The target is a putative phosphoglycerate mutase from Actinomycetes.

Target sequence: MTALLLVRHGSTPWTAERRLQGRTDIDLNEKGRADALALRAAIDAWAPATVVTSPLLRARSTAAALSDLEQVVDERWAEATLGEWEGRLPAEIGPDYAEWRAGRLVPPGGEPSPVLRARVEGAVNDAARRPGPVLVVTHGGTIRAVLARYVGLTADVIEPVAAPSLTAIDVQPEGAARLVTFNVAR

Starting minibinder sequence: QNLPPIPIKGVSTEADIRAEVERRAKAIAEAVKASGEPRRAKMLLEDDDGKRYYLIIQNAVKNKGYVEVDTAFLEQRPSGKYGLLFPGTKNIPL

Folding the sequences together gives this model.
């Protein structure tokens, strides 16, 4: 079993506005930076040996606030591209937003859910083989994919994870996982 | 999800919740002892006030002299979505 410490990045201006971000490379706002620093004590208690990050600025900036260890960038931890929906509010998108959340629709120019799930599974397998505990700084979409695949907790059941927050799982490469903690913001 | 809720009584404190989780962990452990097969379960629970919970048995498996039962206990929030109240691992002796 390897502990994966899944952290959703801190708040950005689009997090505050509830705009869809996807691959648009927006960095943390002042609150996001402060909240990431406030989460550091919880991360330090796990004494992570490895730091893996999404390539996106908001994830890398969050990781820098959480650890002095060298970051290993893994592209497979990037958020789903949302194509034409990036920068929009769910209300502007309308009913198709709920269809996308249910996995029944792909945003125009966006990433299909099976593609996201496959790359996240590969990223989890690789992270689980690194010296643990492994801090993984990533996004809401990828964390939801991990929880659904490895823990059986789907988005229609669980509350969305905060920006930032810690969700920890114990995982073996291609094996069973268990939820250790969920959505800890401090 | 089409899960009929299972009534539970007297769940109002963390101690009550932990006792309920332990009772159900012991029941799953007995099934694992009897079958030898690993088990998972997801149970929708409802207390006397109509508040709902999910008890997730993430894995229940024989180990060295015990059944290890990994749990997650979630409570329904005002949004209708569930948040973790606490996780747990229970080692139930063989």
């Amino acid at each position: 079993m390897t502990a994966l410490l899944l952290v959703r990045h801190g708040s950005t201006p689009w997090t505050a506005e509830r705009r869809l971000q996807g691959r648009t490379d927006i960095d943390l706002n002042e609150k996001g930076r402060a909240d990431a620093l406030a989460l550091r004590a919880a991360i330090d208690a796990w004494a992570p040996a490895t730091v893996v990050t999404s390539p996106l600025l908001r994830a890398r900036s969050t990781a820098a606030a959480l650890s002095d260890l060298e970051q290993v960038v893994d592209e497979r931890w990037a958020e789903a591209t949302l194509g034409e929906w990036e920068g929009r509010l769910p209300a502007e998108i309308g009913p198709d937003y709920a269809e996308w959340r249910a996995g029944r629709l792909v945003p125009p120019g966006g990433e299909p859910s099976p593609v996201l799930r496959a790359r996240v599974e590969g990223a989890v397998n690789d992270a689980a083989r690194r010296p643990g505990p492994v801090l993984v700084v990533t996004h809401g979409g990828t964390i939801r994919a991990v929880l659904a695949r490895y823990v059986g907790l789907t988005a229609d059941v669980i509350e969305p994870v905060a920006a930032p927050s810690l969700t920890a799982i114990d995982v073996q490469p291609e094996g069973a996982a268990r939820l250790v903690t969920f959505n800890v913001a401090r | 999800q089409n899960l009929p809720p299972i009534p539970i009584k007297g769940v109002s404190t963390e101690a009550d919740i932990r006792a309920e989780v332990e009772r159900r962990a012991k029941a799953i452990a007995e099934a694992v002892k009897a079958s030898g097969e690993p088990r998972r379960a997801k149970m929708l629970l409802e207390d006397d006030d109509g508040k709902r919970y999910y008890l997730i048995i993430q894995n229940a498996v024989k180990n060295k002299g015990y059944v290890e039962v990994d749990t997650a206990f979630l409570e329904q929030r005002p949004s209708g979505k569930y948040g973790l109240l606490f996780p747990g691992t229970k080692n139930i002796p063989l």

All structures and outcomes here were computed, not measured.

Our model estimated that R77K did not appreciably change binding. On the binder's third strand, Arg77 had formed a salt bridge with target Glu159, whereas lysine simply rested against it. That particular bridge seemed dispensable, at least with the positive charge preserved. The starting design was kept.

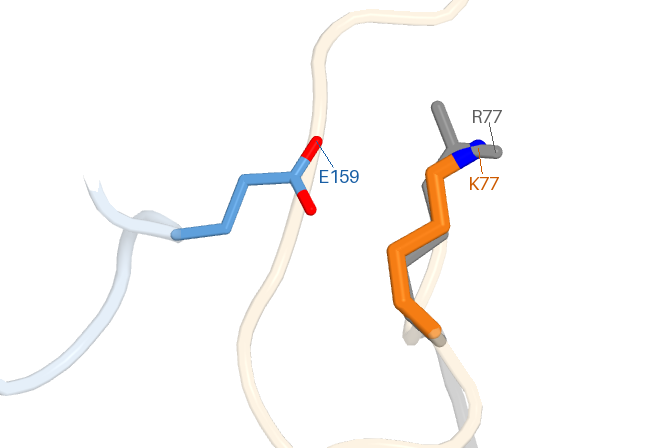
R77K beside target Glu159, with the old side chain in gray, the new one in orange and the target in blue. In every panel, a dashed line is a polar contact in that particular model; the discussion ignores those that don't recur across predictions.

Let's talk about I56L/R77E/K81Q. It hurt predicted binding and was set aside. Binder Ile56 had packed against target Leu153, while binder Arg77 and Lys81 had met the acidic target loop carrying Asp156 and Glu159. Removing positive charge there was a plausible cause, but the variant could not be placed reliably, and no single substitution could be blamed.

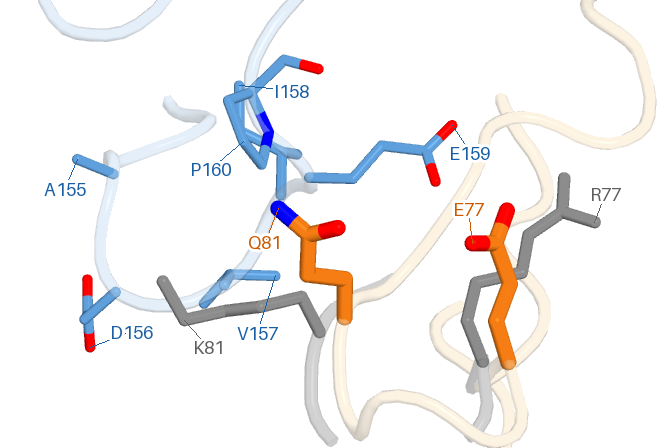
K81Q and R77E laid onto the earlier design's pose, beside target residues Ala155 through Pro160.

If I had to sum up the prediction for T71K/K81R/Y82I in a word, it'd be worse. Binder Thr71 had made no steady target contact. On the fourth strand, however, Lys81 had hydrogen-bonded to the backbone of target Ala155, and Tyr82 had paired backbone to backbone with target Val157 and Glu159. Changing both neighbors may have disturbed this pairing, although no dependable pose was available to show it. The starting design stayed.

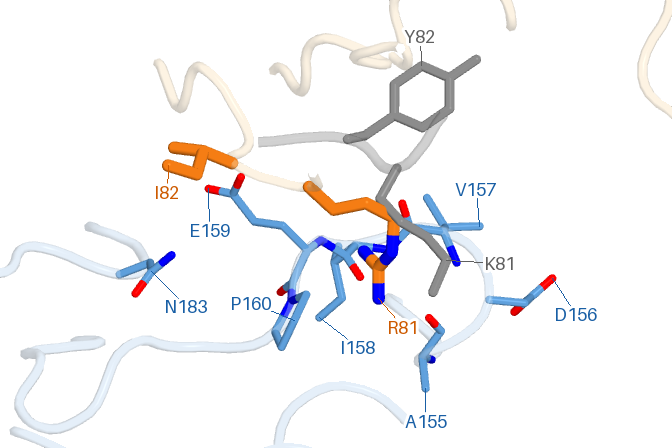
K81R and Y82I superimposed on the earlier design's pose, with target Ala155 through Pro160 and Asn183.

Q58Y: a far better predicted binder. On the second strand, tyrosine preserved glutamine's packing against target Arg178 and Leu179 and the hydrogen bond to the Leu179 backbone, and it also reached target Val151. Covering this nonpolar side chain probably helped. Elsewhere, binder Lys42 and Glu68 gained salt bridges to target Asp156 and Arg178, respectively, and binder Lys81 bonded to the Asp156 backbone, while binder Thr89 lost its hydrogen bond to Arg178. This variant became the best design so far.

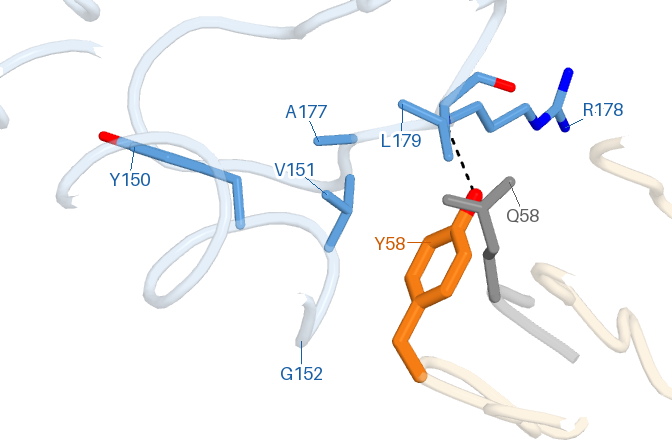
Q58Y among target residues including Val151, Arg178 and Leu179.

Following A72V, the binder was expected to hold the target far less tightly. Ala72, on the third strand, had only grazed target Leu153 and Leu179. Valine pressed against both, but binder Leu74 lost contact with Leu153, and binder Tyr58 stopped packing against Leu179. The branched side chain may have crowded its neighbors off the target, so alanine was retained.

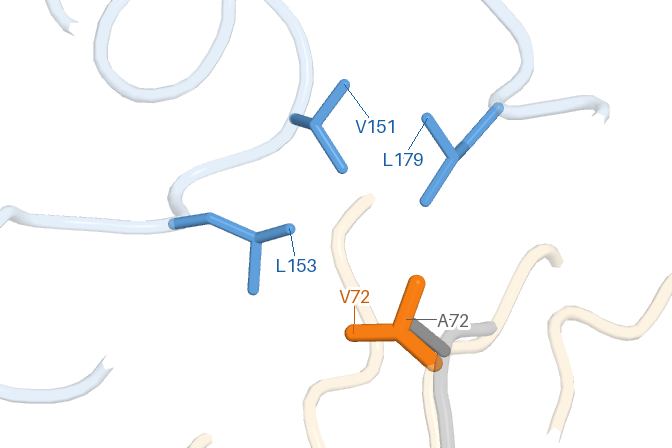
A72V with target Val151, Leu153 and Leu179.

Our model estimated that L74A greatly diminished binding. Leu74, also on the third strand, had lain against target Leu153, whereas alanine only brushed target Ile158. The salt bridges from binder Lys42 and Glu68 disappeared too. Shortening the side chain probably left a gap over a hydrophobic patch, and leucine stayed.

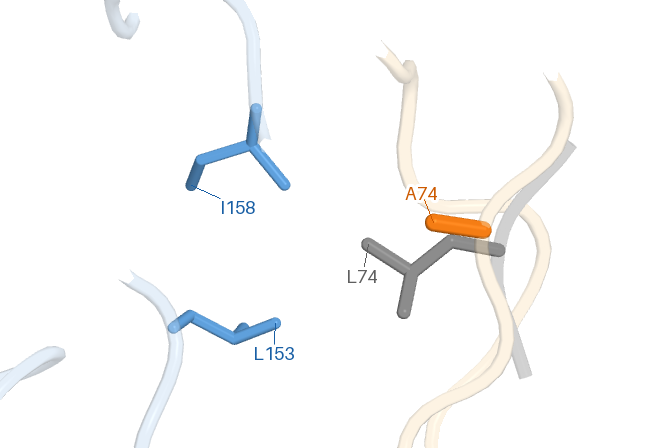
L74A with target Leu153 and Ile158.

Let's talk about Y58I. It left predicted binding about the same. Isoleucine packed against target Val151 and Leu179 but gave up the contact with target Arg178 and the hydrogen bond to the Leu179 backbone. This suggested that nonpolar contact with Val151, which glutamine had lacked, mattered more than the ring or that bond. Tyr58 remained in the best design so far.

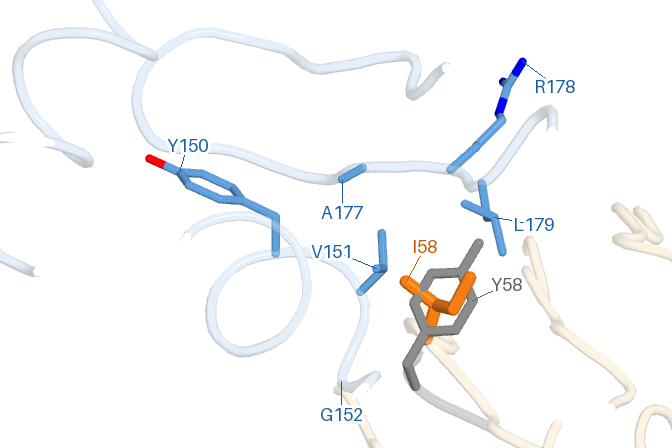
Y58I among target residues including Val151, Arg178 and Leu179.

In a word, the prediction for Q1S/D70N/R77E was worse, and by a wide margin. Neutral Asn70 could not maintain the salt bridge that binder Asp70 had made with target Arg178, and Glu77 put a negative charge near target Glu159. Ser1, at the binder's tip, only skimmed target Asp156. Both lost attraction and added repulsion were reasonable explanations, but their effects could not be separated. None of these substitutions was kept.

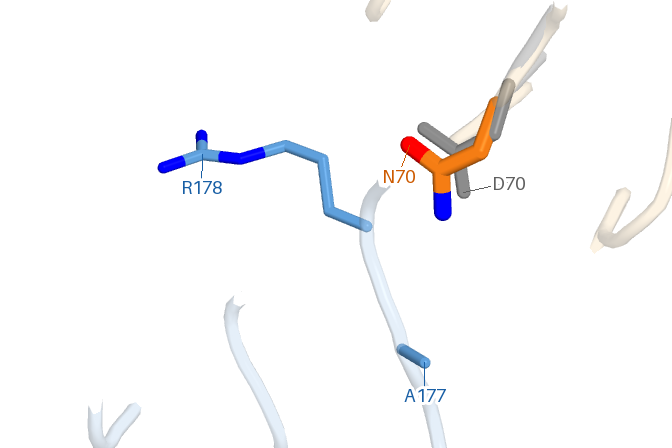
D70N beside target Ala177 and Arg178.

L74F: essentially no change in predicted binding. Phenylalanine maintained the contact with target Leu153 and extended to target Ile158 and Phe182, while binder Tyr58 lost its packing on target Leu179 and binder Lys42 lost its salt bridge. Taken with the alanine result, this implied that reaching Leu153 mattered and further bulk brought no net benefit. Leu74 was carried forward.

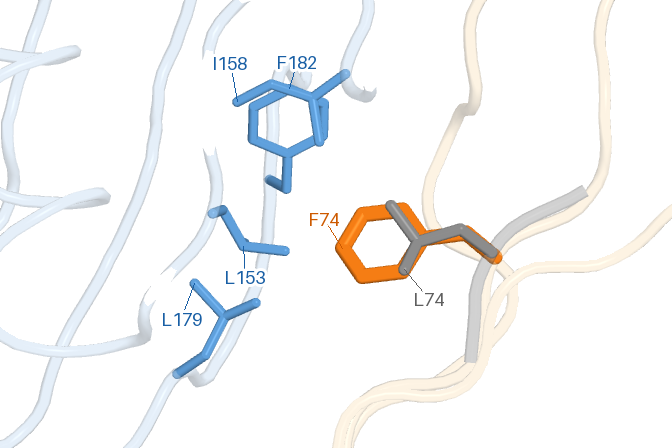
L74F with target Leu153, Ile158, Leu179 and Phe182.

Following T89N, the binder was predicted to bind about as tightly as the best design so far. On the fourth strand, Thr89 had made only glancing contact with target Arg178, and asparagine lay against it more fully. Exchanging these small polar side chains apparently mattered little, and threonine stayed.

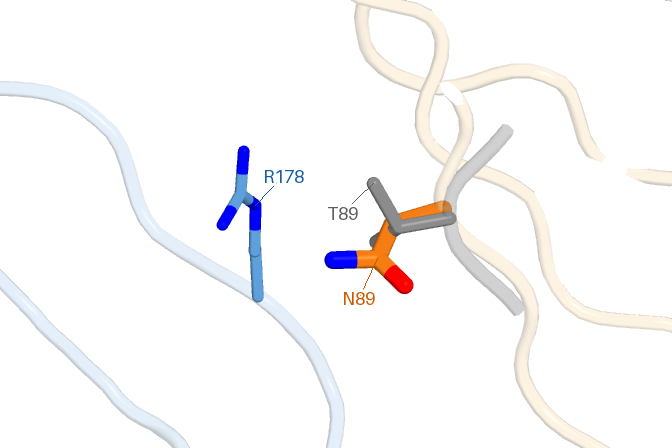
T89N beside target Arg178.

Our model estimated that A31K boosted binding. Position 31 lay in the binder's first helix, where neither residue made steady contact with the target, so direct contacts did not explain the gain. Elsewhere, binder Tyr54 picked up target Leu153 and binder Ile56 picked up target Gly152, perhaps through a small shift in seating. Binder Lys42 lost its salt bridge and Tyr58 its packing on target Leu179, suggesting that neither was essential. This variant became the best design so far.

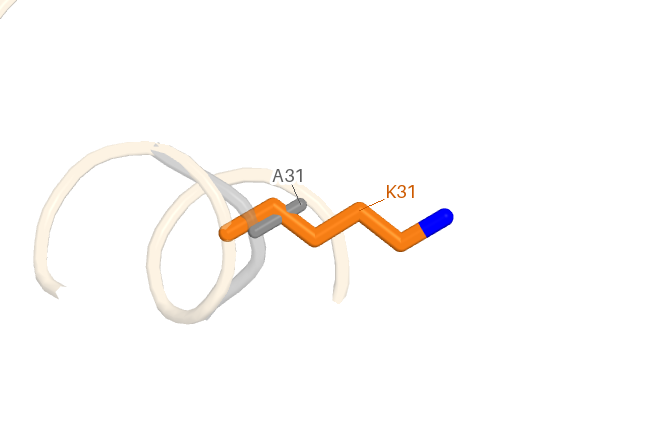
A31K, with no target residue near enough to be drawn.

Let's talk about K81E. It badly hurt predicted binding. Binder Lys81 had hydrogen-bonded to the backbone of target Ala155 and Asp156 and lain along target Ile158 and Glu159. Glutamate kept only the Glu159 contact. A carboxylate cannot donate hydrogen bonds to backbone carbonyls as lysine can, and its charge probably suited this acidic loop poorly. Lysine was retained.

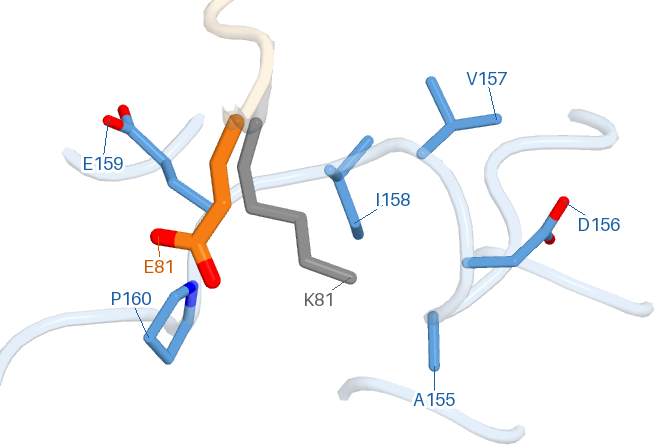
K81E beside target residues Ala155 through Pro160.

If I had to sum up A72I briefly, it'd be far worse in the prediction. Where alanine had scarcely met target Leu179, isoleucine packed against target Val151, Leu153 and Leu179. Yet binder Tyr54 and Ile56 both came away from Leu153. As with valine, new contacts at position 72 seemed to come at the expense of the surrounding fit, and alanine stayed.

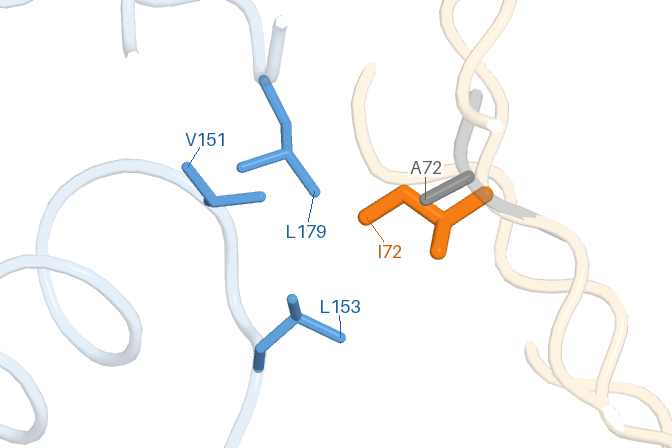
A72I with target Val151, Leu153 and Leu179.

D70E/L74M/L84D: a much worse predicted binder. Binder Leu84 had nestled against target Leu179, Thr181 and Phe182, whereas aspartate found no steady contact. Glu70 lost the salt bridge to target Arg178 despite keeping its charge, and binder Glu68 lost its own bridge as well. Met74 touched target Ile158 and Phe182 instead of Leu153. Placing a charge opposite a largely nonpolar surface was a likely cost, but any of the three could have contributed, and all were dropped.

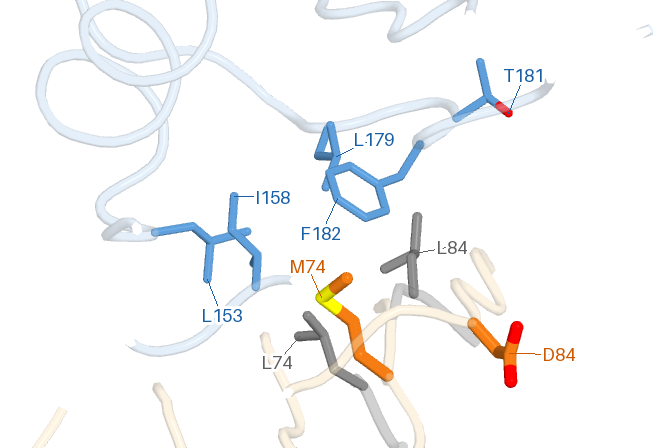
L74M and L84D with target Leu153, Ile158, Leu179, Thr181 and Phe182.

Following Y58R, the binder was expected to bind far less tightly. Tyr58 had contacted target Val151 and Arg178 and bonded to the backbone of target Leu179, but the arginine variant gave no trustworthy pose to compare. Chemistry suggested that a positive charge was unwelcome beside Arg178 and a nonpolar patch that had accepted both tyrosine and isoleucine. Tyr58 was kept.

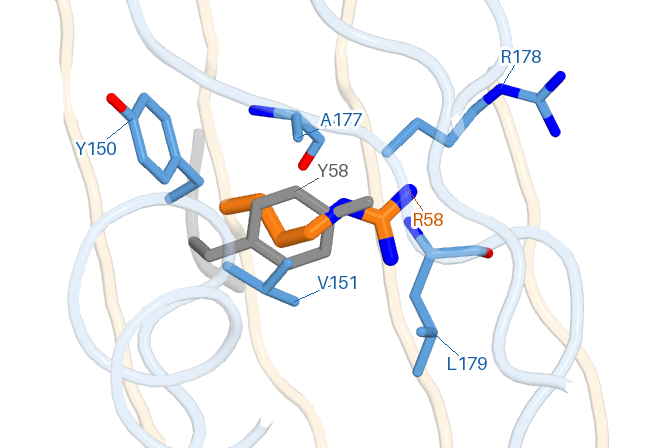
Y58R with target residues including Val151, Arg178 and Leu179.

Our model estimated that I17L/N63K/P87V boosted binding. On the fourth strand, Pro87 had touched target Val180, and valine covered target Leu179 as well. Nearby, binder Thr89 regained its hydrogen bond to target Arg178, although binder Lys81 lost its bond to target Ala155. Binder positions 17 and 63 had no steady target contact before or after. Broader hydrophobic packing was a plausible explanation, but P87V was never tested alone, so the credit belonged to the set. All three were carried forward.

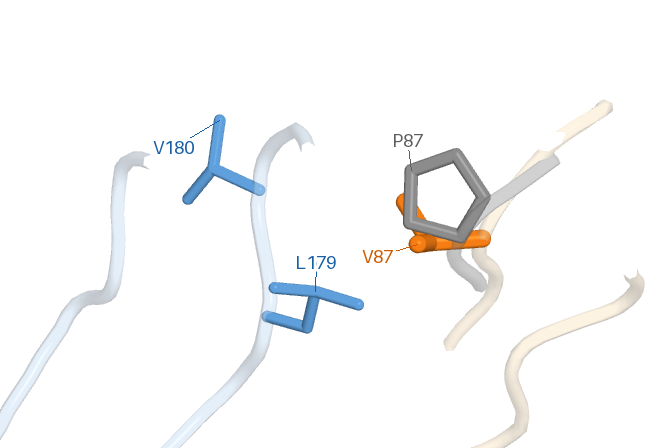
P87V beside target Leu179 and Val180.

The best design overall carried I17L/A31K/Q58Y/N63K/P87V. It had a confidently modelled interface and was predicted to bind far better than the start.

Final sequence: QNLPPIPIKGVSTEADLRAEVERRAKAIAEKVKASGEPRRAKMLLEDDDGKRYYLIIYNAVKKKGYVEVDTAFLEQRPSGKYGLLFVGTKNIPL

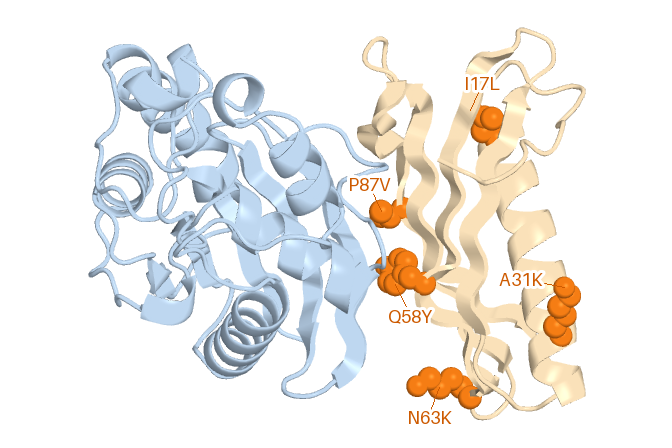
The whole final complex, with the target in pale blue, the binder in pale orange and side chains that differ from the start as orange spheres.

The predictions favored a binder that covered the target's hydrophobic surface with side chains of well-matched size. Position 58 did best with tyrosine or isoleucine against target Val151, and position 74 with leucine or phenylalanine against target Leu153, which binder Tyr54 and Ile56 also contacted. Binder Leu84 and Val87 extended this cover along the target strand from Leu179 to Phe182. Amid these larger residues, position 72 did best as a small alanine.

Around that patch, the predictions favored complementary polar groups: binder Lys81 at the target's acidic loop, the backbone of binder Tyr82 paired with target Val157 and Glu159, and binder Glu68 and Asp70 facing target Arg178. The clearest things to avoid were branched bulk at binder position 72, truncation at 74, arginine at 58 and a negative charge at 81. Replacing Asp70 or Tyr82, or putting an acid at 77 or 84, also looked unfavorable, though that evidence came only from combined substitutions.